# Side-chain swaps in a minibinder against SecA

The target is the preprotein translocase subunit SecA from Bacillales, possibly a single domain of it: MYAIHFFENKVKVLNQALRSIPSVDEDIKIKGRKGKVINVEQIEETLFHVYVEFEKLVDKNKAATKELGRKKKR

The starting design is a 78-residue helical minibinder: GPAERAAERRVLRELERQPLSLRGVMRFALRKFREGALSPRSVRRVLRRYLQGDEQDDEDNREFIRMVMREVLREANQ

The predicted pose of the binder on its target:
Amino acid sequence: MYAIHFFENKVKVLNQALRSIPSVDEDIKIKGRKGKVINVEQIEETLFHVYVEFEKLVDKNKAATKELGRKKKR
Amino acid sequence: GPAERAAERRVLRELERQPLSLRGVMRFALRKFREGALSPRSVRRVLRRYLQGDEQDDEDNREFIRMVMREVLREANQ
């Protein structure tokens, strides 16, 4: 049984006990987010770091930044 | 109560700062019990928060926690 630490970029998002080690390209789900394993790093005999890229669901950048704070000139 | 919840949060943060194998997590949990820092229930709560899968799904996490709790309770009865 292995300790698996999952990372999104440089942020740990999950610690888990698993009997098998995730493989690169494996589909996974963490806290309701769907993603894919992009790298697996062995740290110790029974400790692995697994790097994940998550699906992009909803993008919130659609409006606010184009709403310029440009006031009347002054 | 509140003091127990505060101790649990403190121990969880200490645990999360360490890149531990499962054996390392078990040793850490037993040490916190032996020191009197955590009750058996608090050990269980800390481990359930540390080893999170999506709800309802991680049998391996539960099995590991059962293994740790078996050792904690064995020591509590000695």
């Amino acid at each position: 049984m292995y300790a698996i630490h999952f990372f999104e970029n440089k942020v740990k998002v999950l610690n888990q006990a698993l009997r098998s080690i995730p493989s690169v390209d494996e589909d996974i789900k963490i806290k309701g987010r769907k993603g894919k394993v992009i790298n697996v790093e062995q740290i110790e005999e029974t400790l692995f770091h697994v790097y994940v890229e998550f699906e992009k669901l909803v993008d919130k950048n659609k409006a606010a930044t184009k709403e310029l704070g440009r006031k009347k000139k002054r | 109560g509140p003091a127990e919840r505060a101790a649990e949060r403190r121990v969880l943060r200490e645990l999360e700062r360490q890149p531990l194998s499962l054996r390392g997590v078990m040793r850490f949990a037993l040490r916190k019990f032996r020191e009197g820092a955590l009750s058996p229930r608090s050990v269980r709560r800390v481990l359930r928060r540390y080893l999170q899968g999506d709800e309802q799904d991680d049998e391996d996490n539960r099995e590991f926690i059962r293994m740790v709790m078996r050792e904690v309770l064995r020591e509590a009865n000695q």

The site consists mostly of target strands, which carry Tyr2, Ala3, His5, Lys12, the stretch from Leu14 to Leu18, and His49. Target loops add Met1, Arg19 and Lys31.

All structures and effects on binding here come from a predictive model, not from measurement. Each variant is compared with the current lead, the best design so far.

## 1. Q52G

With Q52G, in a binder loop, the design ranks higher and becomes the current lead. Both residues form a backbone-to-backbone hydrogen bond with target Asn15, which requires no side chain. The unchanged contact leaves the gain unexplained, though glycine may let the loop bend with less strain.

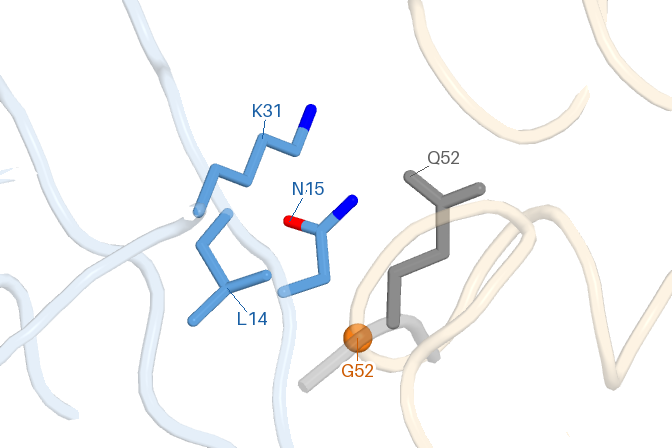
Q52G, with the old side chain in gray, the new residue in orange, and target Leu14, Asn15 and Lys31 in blue. Throughout, dashed lines are the polar contacts of just the one model drawn; some don't hold up in repeat predictions, and the text doesn't count them.

## 2. Y50Q

Y50Q, in the binder's third helix, underperforms badly in silico. Tyrosine hydrogen-bonds to target His5, rests against Asn15 and shares a backbone hydrogen bond with it. With glutamine, the model cannot place the binder reliably, suggesting that a flexible amide is a poor substitute for the broad ring.

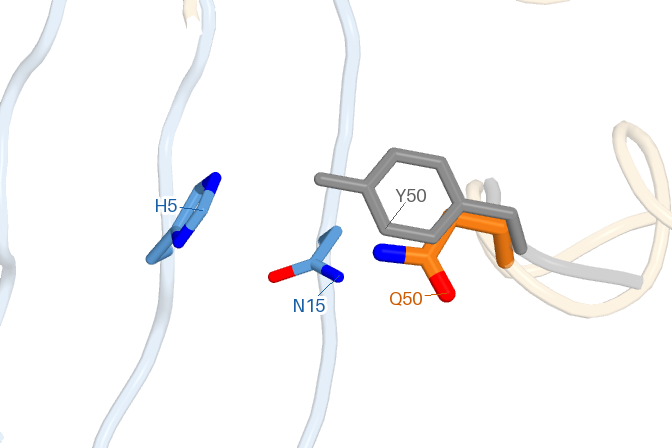
Y50Q beside target His5 and Asn15.

## 3. L22F

The modelled interface deteriorates sharply with L22F, in the binder's second helix. Leucine nestles among target Met1, Tyr2, Ala3 and Ala17, whereas phenylalanine yields no dependable complex. Both are hydrophobic, so the ring is probably too bulky for this patch.

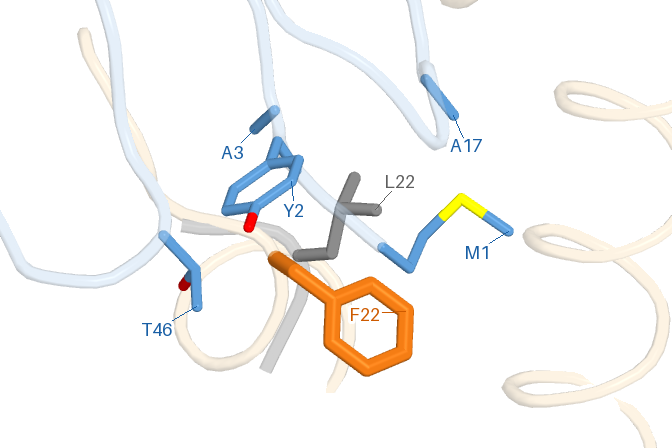
L22F among target Met1, Tyr2, Ala3 and Ala17.

## 4. E63L

E63L, in the binder's fourth helix, ranks about level with the current lead and is not kept. Leucine gives up glutamate's salt bridge to target Arg19 but still leans on Met1, so the bridge appears dispensable.

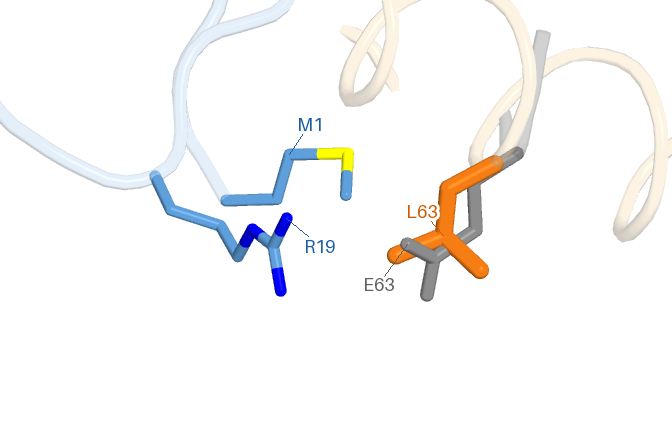
E63L near target Met1 and Arg19.

## 5. D60K

D60K, also in the fourth helix, is predicted to destabilize the complex severely. Aspartate forms a salt bridge with target Arg19 and a hydrogen bond to its backbone. Lysine stays against Leu18 and Arg19 but loses those polar links, and its positive charge probably repels the arginine.

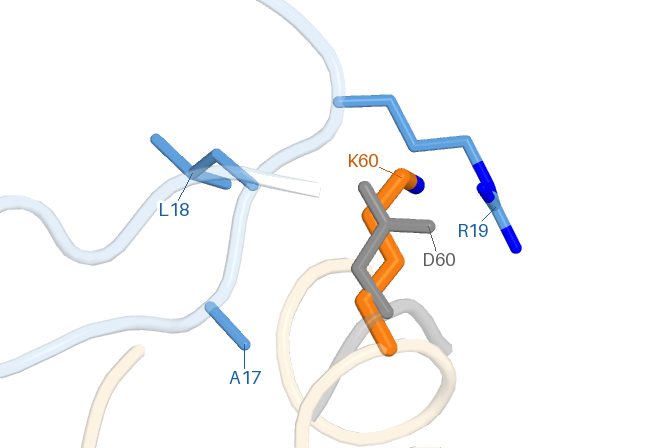
D60K with target Ala17, Leu18 and Arg19.

## 6. G52E

Back in the binder loop, G52E ranks far lower. Glutamate keeps the backbone bond to target Asn15 and even adds a salt bridge to Lys31, so the contacts do not explain the drop. Glycine has outranked both glutamine and glutamate, which hints that backbone freedom matters more here.

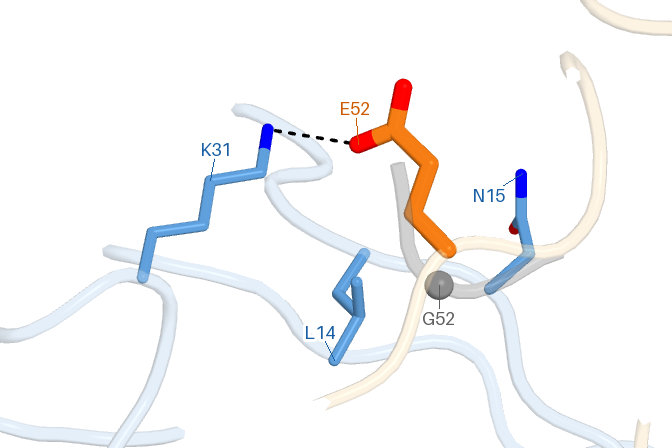
G52E alongside target Leu14, Asn15 and Lys31.

## 7. E16M

E16M, in the first helix, leaves the binder less likely to bind, by the model. In the current lead, glutamate forms a salt bridge with target Lys12 and a hydrogen bond with Asn15. Methionine retains only the backbone hydrogen bond to Lys12, so the missing carboxylate is the likely cost.

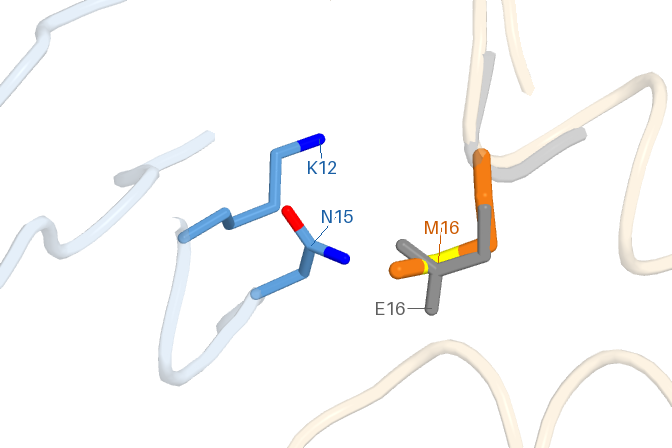
E16M facing target Lys12 and Asn15.

## 8. F64L

The variant carrying F64L, in the binder's fourth helix, ranks much lower. Phenylalanine only grazes target Met1 and Ala17, yet leucine leaves the binder's placement uncertain. Such light contact hardly accounts for this; perhaps the ring also supports the binder's own fold.

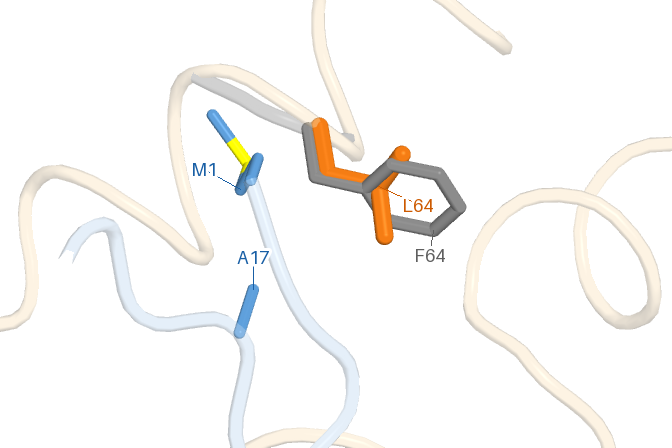
F64L laid onto the earlier design's pose, near target Met1 and Ala17.

## 9. Y50L

Y50L underperforms in silico. Leucine preserves the backbone hydrogen bond to target Asn15 but loses tyrosine's packing there and its bond to His5. Elsewhere, binder Gly52 lets go of Asn15, while binder Gln56 and Phe64 settle against target Leu14 and Ala17, respectively. These gains apparently fall short of replacing what is lost.

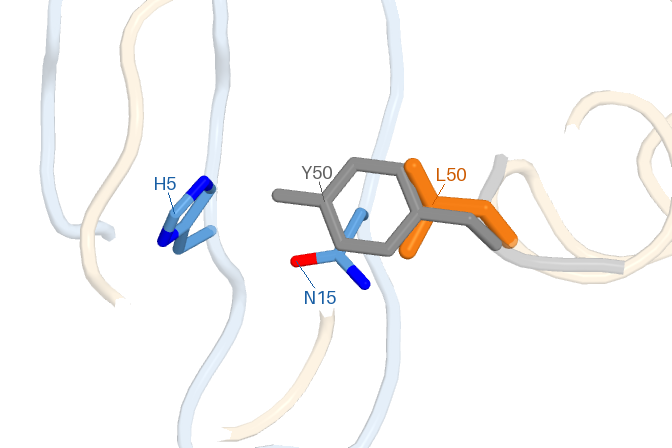
Y50L next to target His5 and Asn15.

## 10. L51Q

With L51Q, in the binder's third helix, the modelled interface deteriorates greatly. Leucine lies against target Asn15 and Gln16, and glutamine gives no trustworthy arrangement of the chains. Even polar residues offer carbon surfaces, which a nonpolar side chain may cover better.

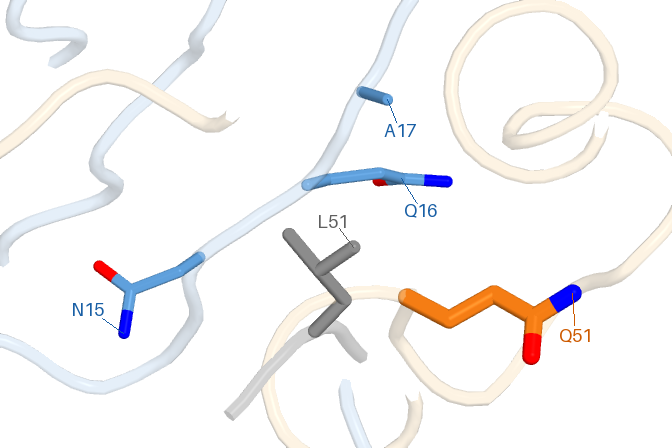
L51Q superimposed on the earlier design's pose, with target Asn15, Gln16 and Ala17.

## 11. Y50I

Y50I makes binding far less likely, by the model. Where tyrosine engages target His5 and Asn15, isoleucine produces no convincing complex. It fares worse than its isomer leucine, possibly because branching next to the backbone suits this helix less well.

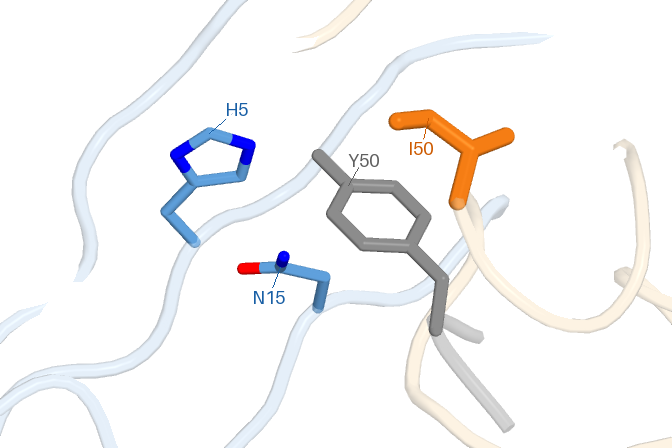
Y50I with target His5 and Asn15.

## 12. E63N

E63N ranks lower than the current lead. The short, polar asparagine holds neither target Met1 nor Arg19. Since leucine drops the Arg19 bridge without penalty, losing Met1 is the more plausible cause.

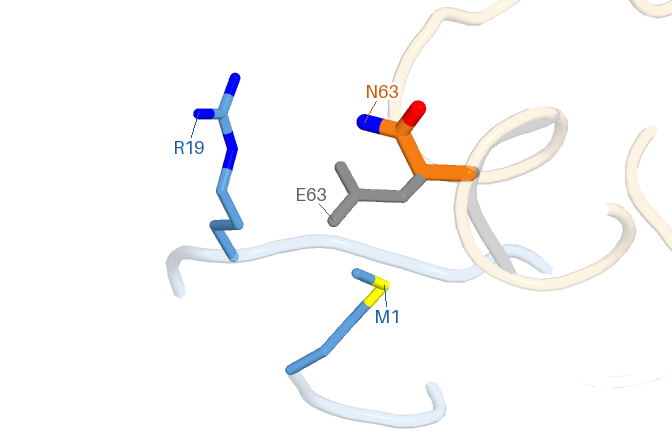
E63N beside target Met1 and Arg19.

## 13. P19D

P19D, in the loop after the binder's first helix, is predicted to stabilize the complex and joins Q52G in the current lead. Proline merely brushes target His5, Glu44 and Leu47, whereas aspartate hydrogen-bonds to His5 and His49. A carboxylate is a good acceptor for histidine NH groups. This seems to outweigh binder Glu16 losing its salt bridge to target Lys12 and its hydrogen bond to Asn15.

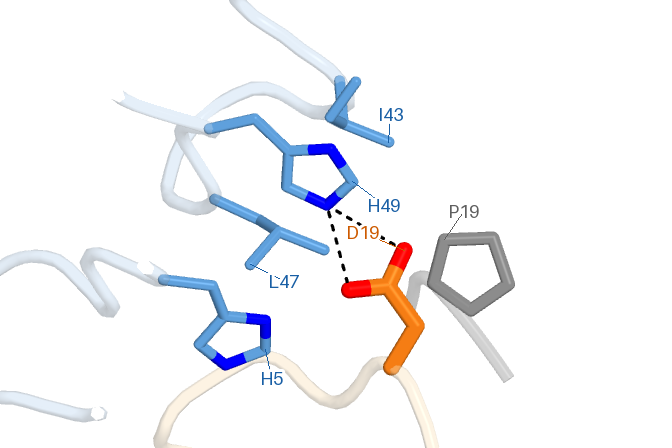
P19D among target His5, Ile43, Leu47 and His49.

## 14. N61Q

N61Q, in the binder's fourth helix, leaves the ranking essentially unchanged and is not carried forward. Asparagine hydrogen-bonds to the backbone of target Ala17; the longer glutamine instead rests against Gln16 and Ala17. The trade looks roughly even.

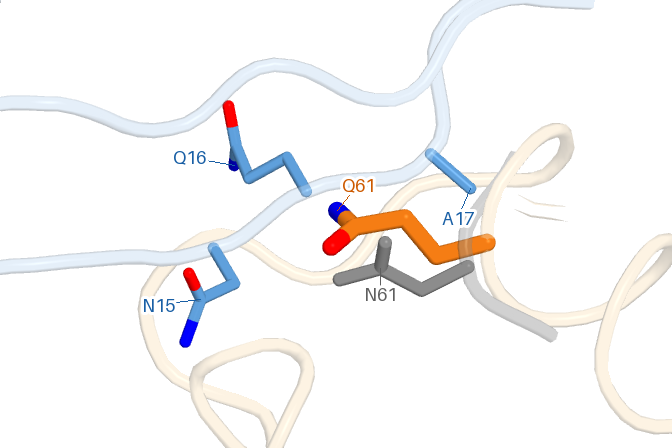
N61Q near target Asn15, Gln16 and Ala17.

## 15. N61F

At the same position, N61F underperforms heavily in silico. Phenylalanine loses the hydrogen bond and scarcely contacts target Ala17. Unlike glutamine, the rigid ring seems unable to compensate by fitting closely against the strand.

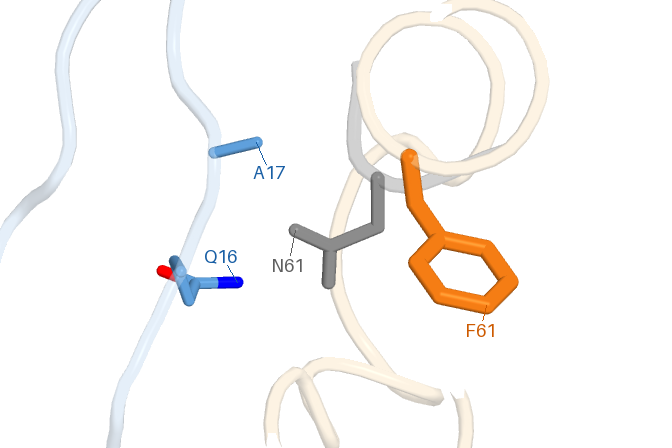
N61F opposite target Gln16 and Ala17.

## 16. E55D

The binder loop swap E55D makes no appreciable difference in silico, so the current lead stands. Glutamate only skims target Lys31, and the shorter aspartate has no consistent partner. There is probably little to lose.

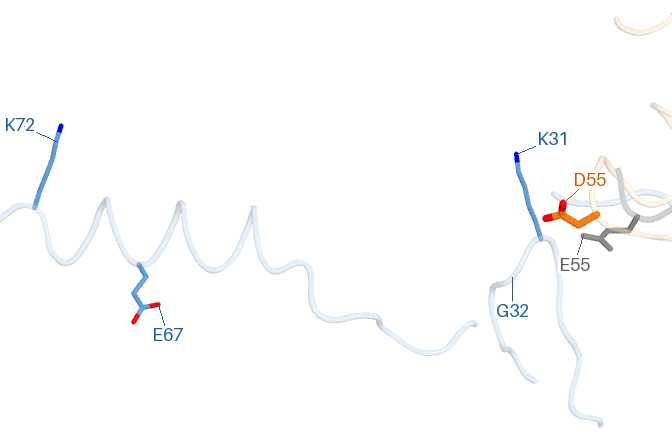
E55D with target Lys31, Gly32, Glu67 and Lys72.

## 17. D58T

The modelled interface improves with D58T, in the same loop, and the swap is kept. Aspartate's hydrogen bond to target Gln16 gives way to faint contact with Gln16 and Ala17. Meanwhile, binder Leu51 gains a backbone hydrogen bond to Gln16 and binder Gln56 meets target Leu14, although binder Gly52 loses its bond to Asn15. The benefit may therefore be indirect, with the neutral, branched threonine reseating the loop.

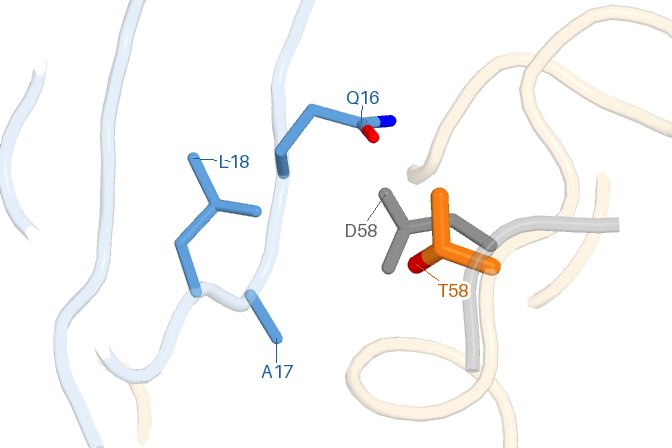
D58T beside target Gln16, Ala17 and Leu18.

## 18. E63V

E63V ranks on a par with the current lead and is not adopted. By now glutamate contacts only target Met1, and valine does the same. Together with the leucine and asparagine variants, this suggests that reaching Met1 matters more than charge.

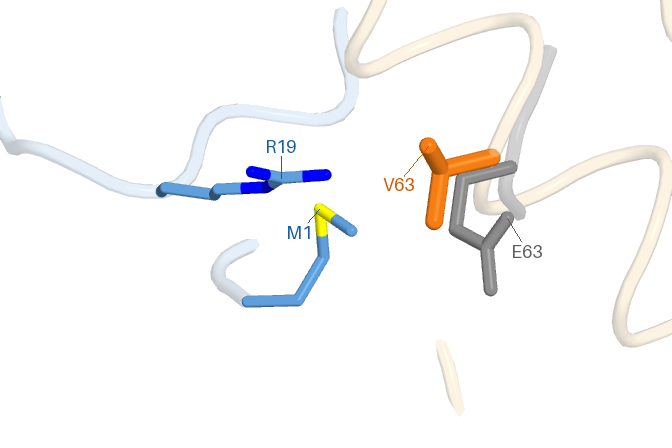
E63V next to target Met1 and Arg19.

## The overall best design

The best design combines Q52G+P19D+D58T, ranks far higher than the start and has a confidently predicted interface: GPAERAAERRVLRELERQDLSLRGVMRFALRKFREGALSPRSVRRVLRRYLGGDEQDTEDNREFIRMVMREVLREANQ

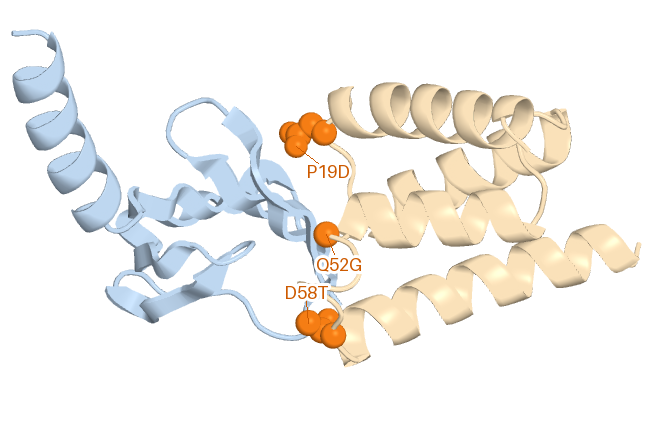
The whole final complex, with the target in pale blue, the binder in pale orange and the side chains changed by Q52G+P19D+D58T as orange spheres.

## What this target wants from a binder

The predictions favor close packing and backbone hydrogen bonds along the target strand from Leu14 to Leu18. Binder Tyr50 and Leu51 cover target Asn15 and Gln16, while binder Leu22 fits the patch around target Met1 and Ala17. Among the residues tried, the model prefers aromatic rings at binder positions 50 and 64 and leucine at 22 and 51.

Around this core, it favors carboxylates at binder position 60, facing target Arg19, and at 19, facing target His5 and His49. Glutamate also outranks methionine at binder position 16, although its salt bridge is absent from the best design. In the binder's loop, Gly52 and Thr58 are preferred, probably for their effect on its shape. Position 55 accepts either acid, 61 either amide, and 63 glutamate, leucine or valine, all of which reach target Met1.

The predictions argue against phenylalanine at binder positions 22 and 61, lysine at 60, glutamate at 52, glutamine at 51, asparagine at 63, and removing the rings at 50 and 64. They also favor judging the interface as a whole, since a variant can gain a salt bridge and rank lower, or lose a hydrogen bond and rank higher.